# Reading a minibinder's interface with D,D-heptose 1,7-bisphosphate phosphatase

The starting design is a 64-residue minibinder that lays its second strand alongside a strand of its target, D,D-heptose 1,7-bisphosphate phosphatase. All structures and outcomes here are computed, and none has been confirmed by experiment.

Target sequence: MAPATNSSPAPRPCVFFDRDGIVNRSPGPGYVNHLDDFHILPGFADCVRAAAAKGWPAVIVTNQRGISRGITPPDQLAAMHQRLHDELARAGLALLDILICTADDAAHPNRKPNPGMLFDAARRHHLDLARSWIIGDRESDVQTGHNAGLAVTVLVDPAAPATAATYCVPDMPACAALLADKLPPASA

Starting binder sequence: RNENGLIEFSVSLLLIYKDGFMRSLGFFIDAKDERDARRIVQEIIEKTKEADKEIASVEKRVKQ

Here is the predicted structure of the unmutated complex.
Amino acid sequence: MAPATNSSPAPRPCVFFDRDGIVNRSPGPGYVNHLDDFHILPGFADCVRAAAAKGWPAVIVTNQRGISRGITPPDQLAAMHQRLHDELARAGLALLDILICTADDAAHPNRKPNPGMLFDAARRHHLDLARSWIIGDRESDVQTGHNAGLAVTVLVDPAAPATAATYCVPDMPACAALLADKLPPASA
Amino acid sequence: RNENGLIEFSVSLLLIYKDGFMRSLGFFIDAKDERDARRIVQEIIEKTKEADKEIASVEKRVKQ
Repeated sequence: MAPATNSSPAPRPCVFFDRDGIVNRSPGPGYVNHLDDFHILPGFADCVRAAAAKGWPAVIVTNQRGISRGITPPDQLAAMHQRLHDELARAGLALLDILICTADDAAHPNRKPNPGMLFDAARRHHLDLARSWIIGDRESDVQTGHNAGLAVTVLVDPAAPATAATYCVPDMPACAALLADKLPPASA
Repeated sequence: RNENGLIEFSVSLLLIYKDGFMRSLGFFIDAKDERDARRIVQEIIEKTKEADKEIASVEKRVKQ
């Protein structure tokens, strides 16, 4: 974490990712409560790589009510994210941040589809949300992107439902191909 | 161990804030052993303290 200079460079665009169903196998209606249930999806690392090749950082934004409800132990969450960081590092990749909202209250500004975590990331990391993309497996992720004024929203859903998203792709490998094809250079 | 007698450790740091907010950060440090690595992580936490609580996971890095 280097200190900012008085003459900061222009803000960078970012690819925001949901966690469950995007980074790791979806727990469905439940939570991922233990490391042994945390299964990183094929294609996620390739999405991060495609973004990095264009100069875009990657940030995860996730709702994790299981923490506040006492069902997901925080040490298990830490272990899951250690595994994730290690797997990405073995591929020469890194995340800029993982932001987590544990609030039960849907009115909480950080609880998706409210855009608070995207605003927080933009402030911390000097990000240009208007150029940024969000990728999720639920319409609430699409709405989060719209609520924050993001340029592009991507729904990952093999059923190809009607959606407000800019793009819909069936899985994470297809999402990686989309990013490689459509993501402009960060410098553009 | 590298040529300086140090081992690379992978660190995952879970920062816990008030109001139902958390962050996870991942980075690497060079240290003599796990005890030294944990001391370095504690120094980092103290220098950049913004959260109410921290959980650190520290593991020796296995190169690919």

Binder residues G20, M22 and S24 pair backbone to backbone with target T102, I100 and I98. Between them, binder F21 rests on target L99 and D120, and binder R23 forms a salt bridge with target D97. The binder's first and third strands meet a helical stretch of the target running from P74 to A89.

Each trial makes one substitution in the parent sequence, meaning the best binder so far.

## 1. S12N

Does S12N do anything to predicted binding at all?

Prediction: Not really, it's neutral.

In the binder's first strand, S12 hydrogen bonds to target H85 and the Q82 backbone. Asparagine bonds to the target's A78 backbone instead and lies against H81 and Q82. One polar arrangement seems to be worth about as much as the other, and serine stays.

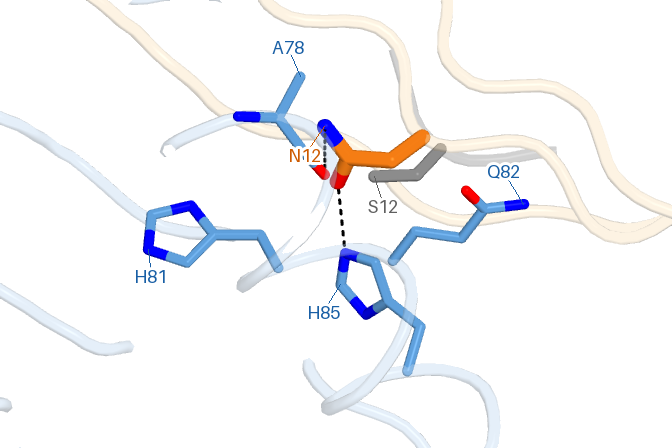
S12N with the old side chain in gray, the new in orange, and target A78, H81, Q82 and H85 in blue. Only one of the repeated predictions is pictured each time, with dashes for its possible hydrogen bonds; some don't hold up in repeat predictions, and the text doesn't count them.

## 2. S24T

Does the S24T variant weaken or strengthen the modelled association with the target?

Prediction: It does neither.

Threonine keeps serine's hydroxyl, its hydrogen bond to target H81 and the backbone pairing with target I98. The added methyl group fits without evident benefit, so the parent sequence is unchanged.

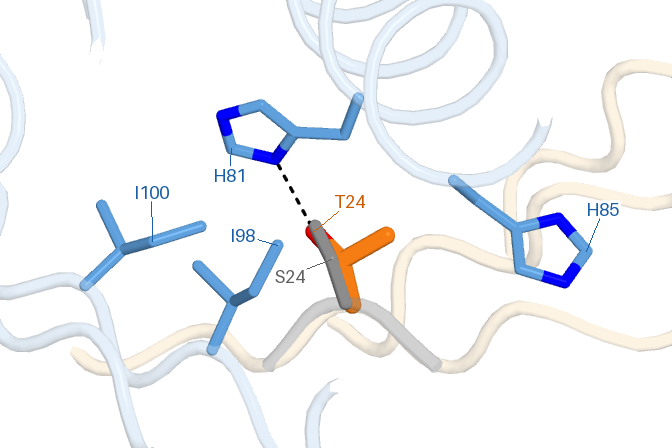
S24T beside target H81, H85, I98 and I100.

## 3. F21N

Is the computed effect of F21N on affinity positive, negative, or null?

Prediction: Null.

The ring's packing against target L99 and D120 gives way to an amide that hydrogen bonds to target N110. The new bond may offset the lost packing. The binder keeps F21.

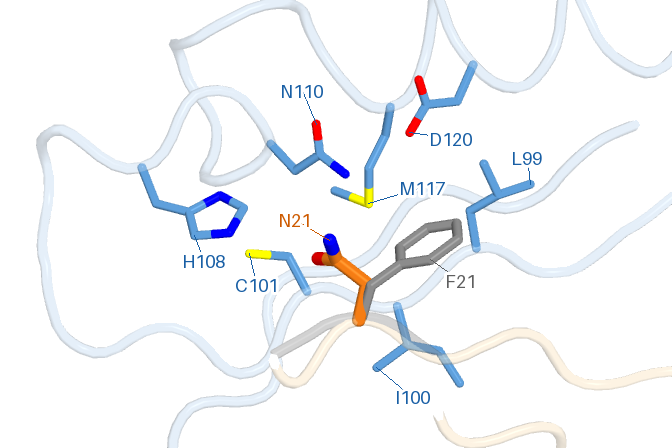
F21N among target residues including L99, N110, M117 and D120.

## 4. S24F

Does S24F change predicted binding at all?

Prediction: No, it's about neutral.

Phenylalanine gives up the hydrogen bond to target H81 but spreads across target A78, H81, Q82 and I98, with backbone pairing intact. Binder S12 and S57 stop packing against target Q82, so gains and losses plausibly cancel. Serine remains.

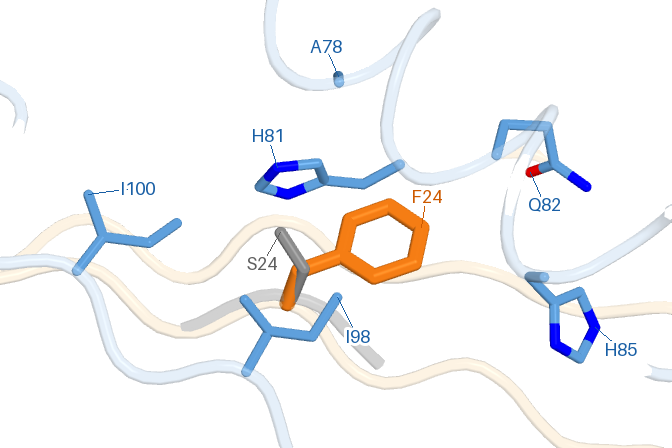
S24F with target A78, H81, Q82 and I98 nearby.

## 5. R23Y

Is R23Y expected to weaken or strengthen the association?

Prediction: It weakens it greatly.

Binder R23 forms a salt bridge with target D97 and lies against target R124 despite their like charges. With tyrosine, the binder cannot be placed reliably, so there are no new contacts to interpret. Losing the charge pair is a likely cause, and arginine stays.

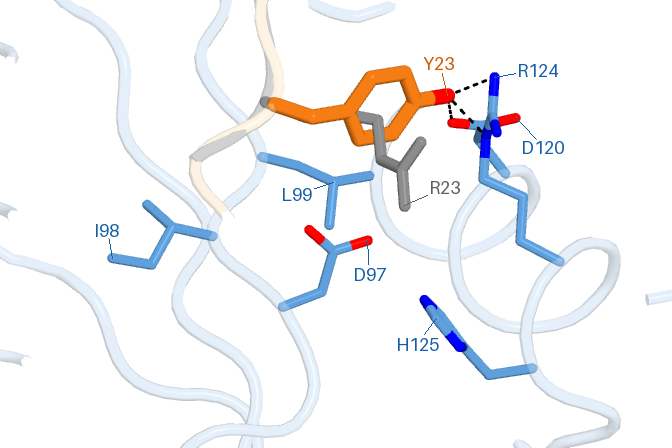
R23Y near target D97, L99, D120 and R124.

## 6. D19Y

Is the effect of D19Y on modelled affinity positive, negative, or null?

Prediction: Null.

This binder loop residue hydrogen bonds to target H108 through its backbone, and tyrosine does the same. That probably explains why so different a side chain matters so little. D19 is retained.

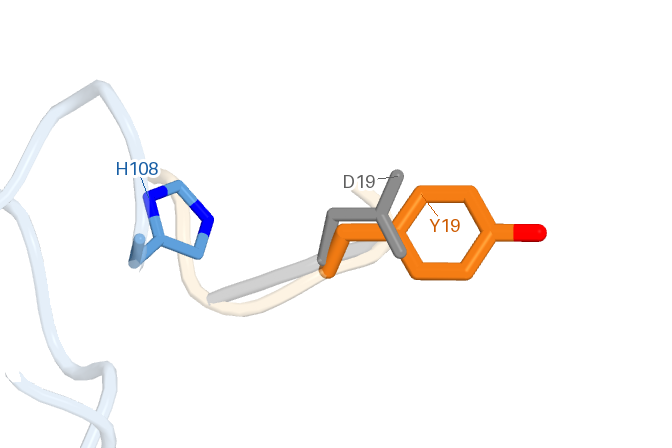
D19Y next to target H108.

## 7. V62Q

Does V62Q make any difference to computed binding?

Prediction: Not really.

Neither valine nor glutamine at this position in the binder's third strand makes lasting contact with the target. The added amide finds no partner there, and the parent sequence stands.

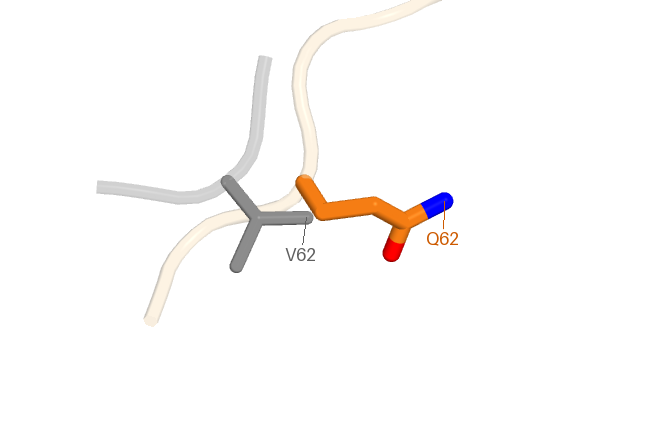
V62Q, with no target residue close enough to draw.

## 8. E50W

Does E50W loosen or tighten the predicted association?

Prediction: Neither.

From the binder's helix, E50 forms a salt bridge with target R124, whereas tryptophan has no persistent partner. This bridge appears dispensable, a reminder that charge pairs differ in value. With nothing gained, glutamate stays.

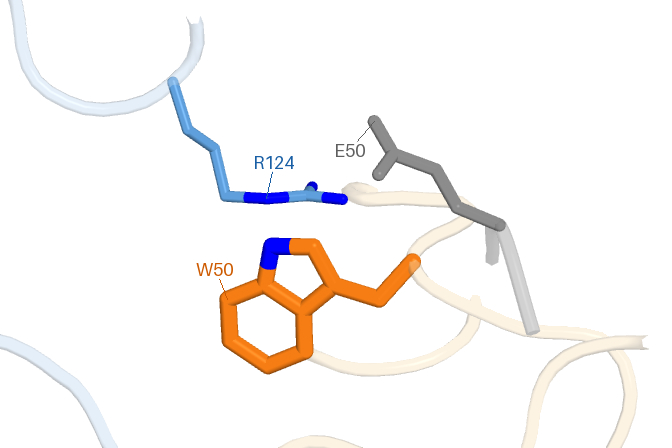
E50W beside target R124.

## 9. M22Y

Is M22Y positive, negative, or null for predicted affinity?

Prediction: Null.

Like methionine, tyrosine packs against target I100 and T102 and maintains the backbone pairing with I100. It also reaches target I67 and L77. This largely nonpolar patch seems to have room for a ring without rewarding it, and M22 is kept.

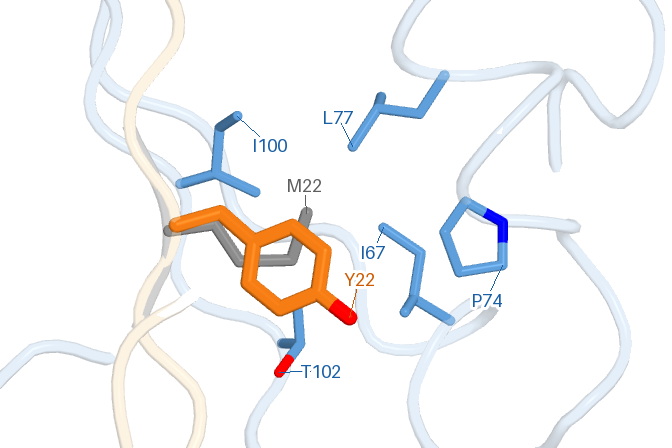
M22Y among target I67, P74, L77, I100 and T102.

## 10. Y17F

Does Y17F do anything to modelled binding?

Prediction: No, it's essentially neutral.

In a binder loop, Y17 only grazes target R124. Removing its hydroxyl leaves no steady contact, but there is apparently little to lose. The parent sequence keeps tyrosine.

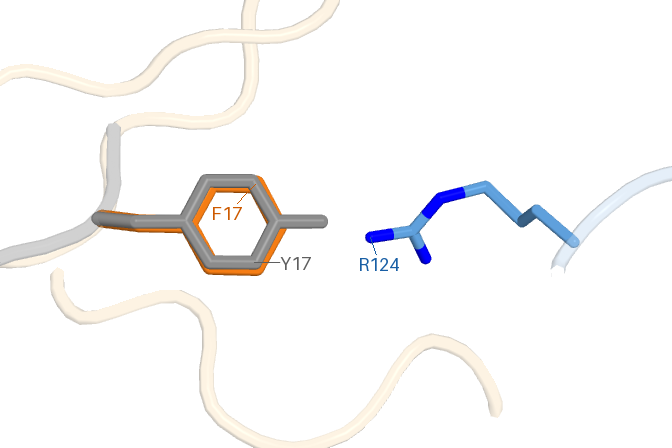
Y17F near target R124.

## 11. M22R

Does the M22R variant weaken or strengthen the computed association?

Prediction: It weakens it severely.

Methionine sits against target I100 and T102, while the arginine variant has no dependable placement on the target. Since tyrosine is tolerated here, size alone is an unlikely explanation. More probably, a charge is costly among these nonpolar side chains. Methionine stays.

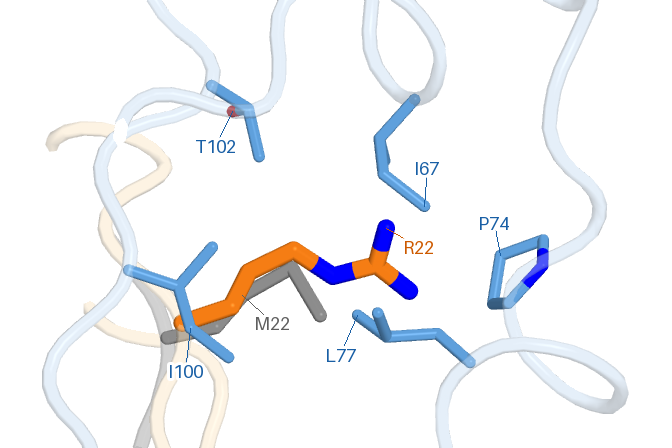
M22R laid onto the earlier design's pose, with target I67, P74, L77, I100 and T102.

## 12. I55R

Is the expected effect of I55R on affinity positive, negative, or null?

Prediction: Null.

The binder's loop isoleucine touches target P74, and arginine finds no stable replacement contact. Elsewhere, binder R61 gains contacts with target A79 and Q82, and binder D52 replaces E50 opposite target R124. These shifts may compensate for the loss, and I55 remains.

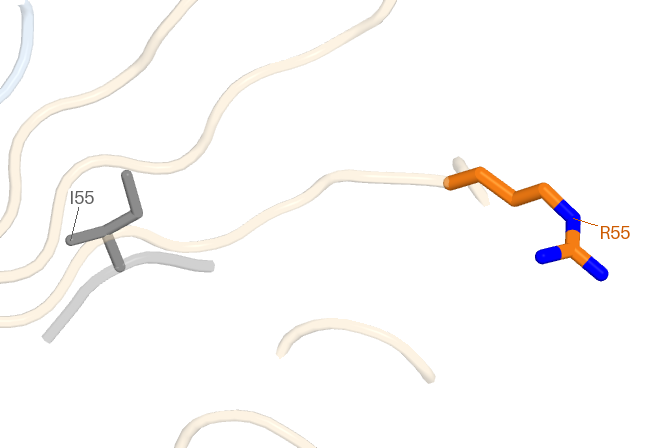
I55R with the old binder laid onto the new pose and no target residue near enough to draw.

## 13. R23V

Does R23V affect predicted binding at all?

Prediction: Yes, it weakens it sharply.

Short, uncharged valine cannot reproduce arginine's salt bridge to target D97, and the binder's position becomes uncertain. An aromatic and a small branched replacement now share this outcome, suggesting that arginine's charge and reach are what matter. R23 is retained.

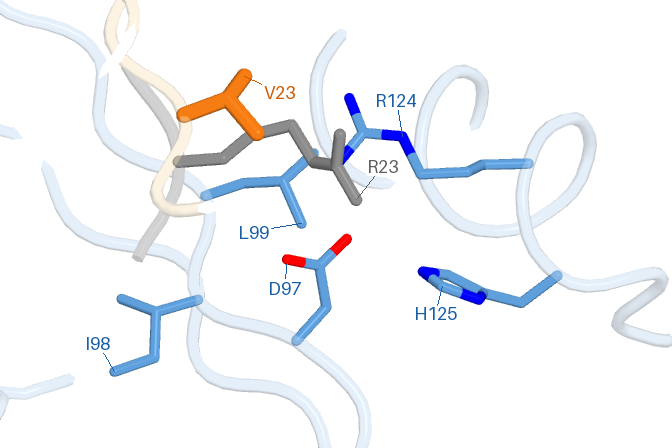
R23V beside target D97, I98, L99, R124 and H125.

## 14. Q64I

Does Q64I weaken or strengthen the modelled association?

Prediction: It does neither.

The binder's terminal glutamine just brushes target A89, R90 and G92, and isoleucine settles against nothing. A nonpolar side chain presumably needs a surface to cover before it can help. The substitution is set aside.

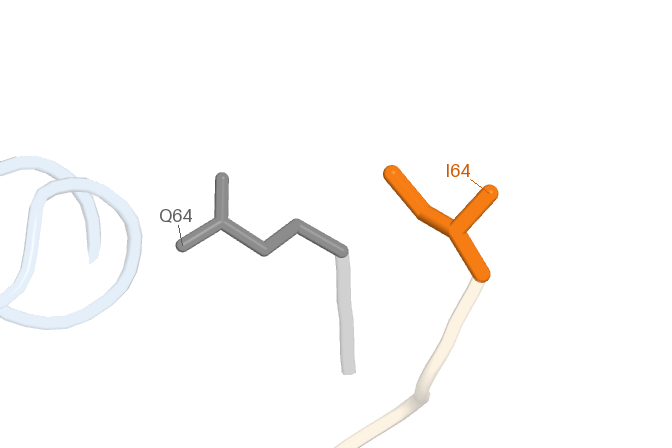
Q64I with the old binder laid onto the new pose and no target residue within drawing distance.

## 15. S12L

Is the effect of S12L on computed affinity positive, negative, or null?

Prediction: Positive.

Leucine gives up serine's hydrogen bonds and packs along the target helix against A78, H81, Q82 and H85. Even polar residues offer ring faces and methylene groups to pack on. Asparagine, of similar size, is neutral here, so the benefit likely comes from nonpolar contact. S12L enters the parent sequence.

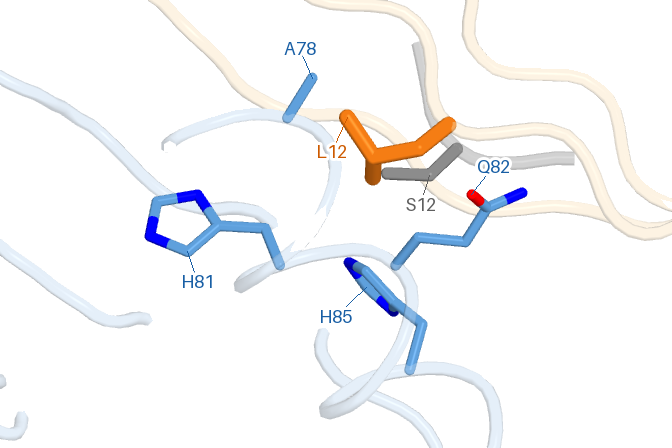
S12L against target A78, H81, Q82 and H85.

## 16. L14F

Does L14F do anything to expected binding?

Prediction: Yes, it weakens it.

In the parent sequence, first-strand L14 rests on target P74 and L77. Phenylalanine shifts to target L77 and A78, while binder S24 loses its packing against target H81 and I98. Although some contacts form elsewhere, the rigid ring may disturb the fit of the neighboring strand. Leucine stays.

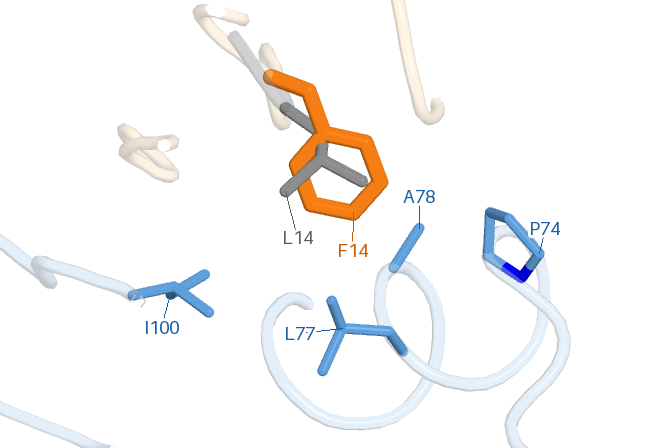
L14F with target P74, L77, A78 and I100.

## 17. K63L

Does the K63L variant weaken or strengthen the predicted association?

Prediction: It strengthens it.

Lysine in the binder's third strand has no steady partner, whereas leucine packs against target Q82. Binder G26 also gains a backbone hydrogen bond to target H85, binder F28 reaches target D86, and binder D52 takes over the bridge to target R124 from E50. The benefit may reflect both the new packing and this wider adjustment. K63L joins S12L in the parent sequence.

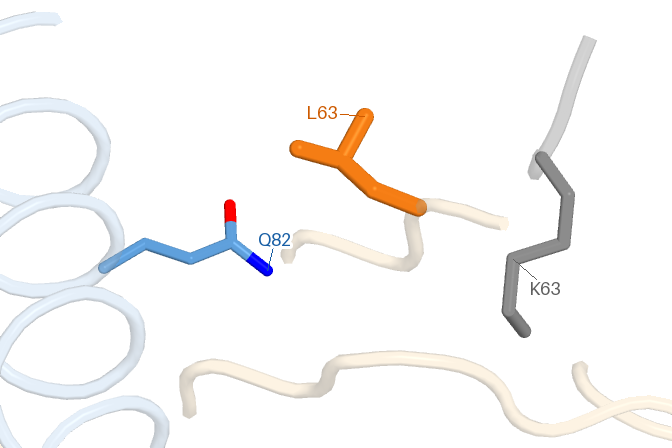
K63L beside target Q82, with the old binder laid onto the new pose.

## 18. G26L

Is the modelled effect of G26L on affinity positive, negative, or null?

Prediction: Strongly negative.

Glycine in the binder's second strand hydrogen bonds through its backbone to target H85. Leucine packs against that histidine instead, and the bond disappears, as do the contact of binder F28 with target D86 and the backbone bond of binder R61 to target Q82. The added bulk probably prevents a close approach. Glycine is kept.

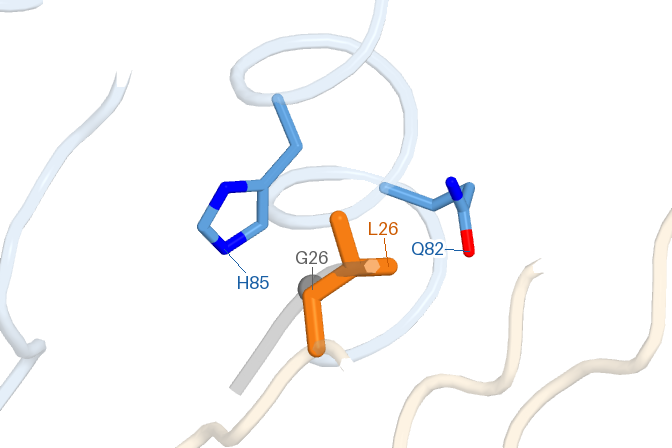
G26L near target Q82 and H85.

## What this target wants from a binder

The best design carries S12L and K63L, and its predicted binding is far better than that of the starting design.

Final binder sequence: RNENGLIEFSVLLLLIYKDGFMRSLGFFIDAKDERDARRIVQEIIEKTKEADKEIASVEKRVLQ

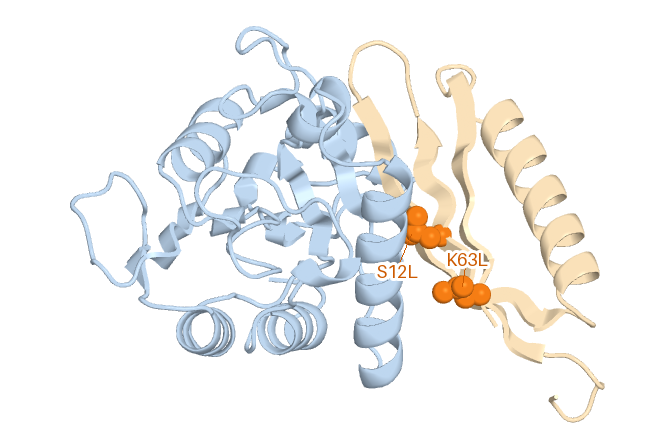
The whole final complex, with the target pale blue, the binder pale orange and the substituted side chains L12 and L63 as orange spheres.

The predictions favor a binder strand paired with target I98, I100 and T102. On that strand, they favor arginine at 23 facing target D97, an uncharged, largely nonpolar side chain such as methionine or tyrosine at 22, and glycine at 26 beside target H85. On the other strands, they favor leucines against the target helix: binder 12 near target A78, H81 and Q82, binder 14 near target P74, and binder 63 on target Q82.

Binder positions 17, 19, 21, 24, 50, 55, 62 and 64 accept the substitutions tried without clear gain or loss, so additional contacts alone do not promise better predicted binding. The changes to avoid, by these predictions, are removing the arginine at 23, placing a positive charge at 22, adding bulk at 26 and, less severely, putting an aromatic ring at 14.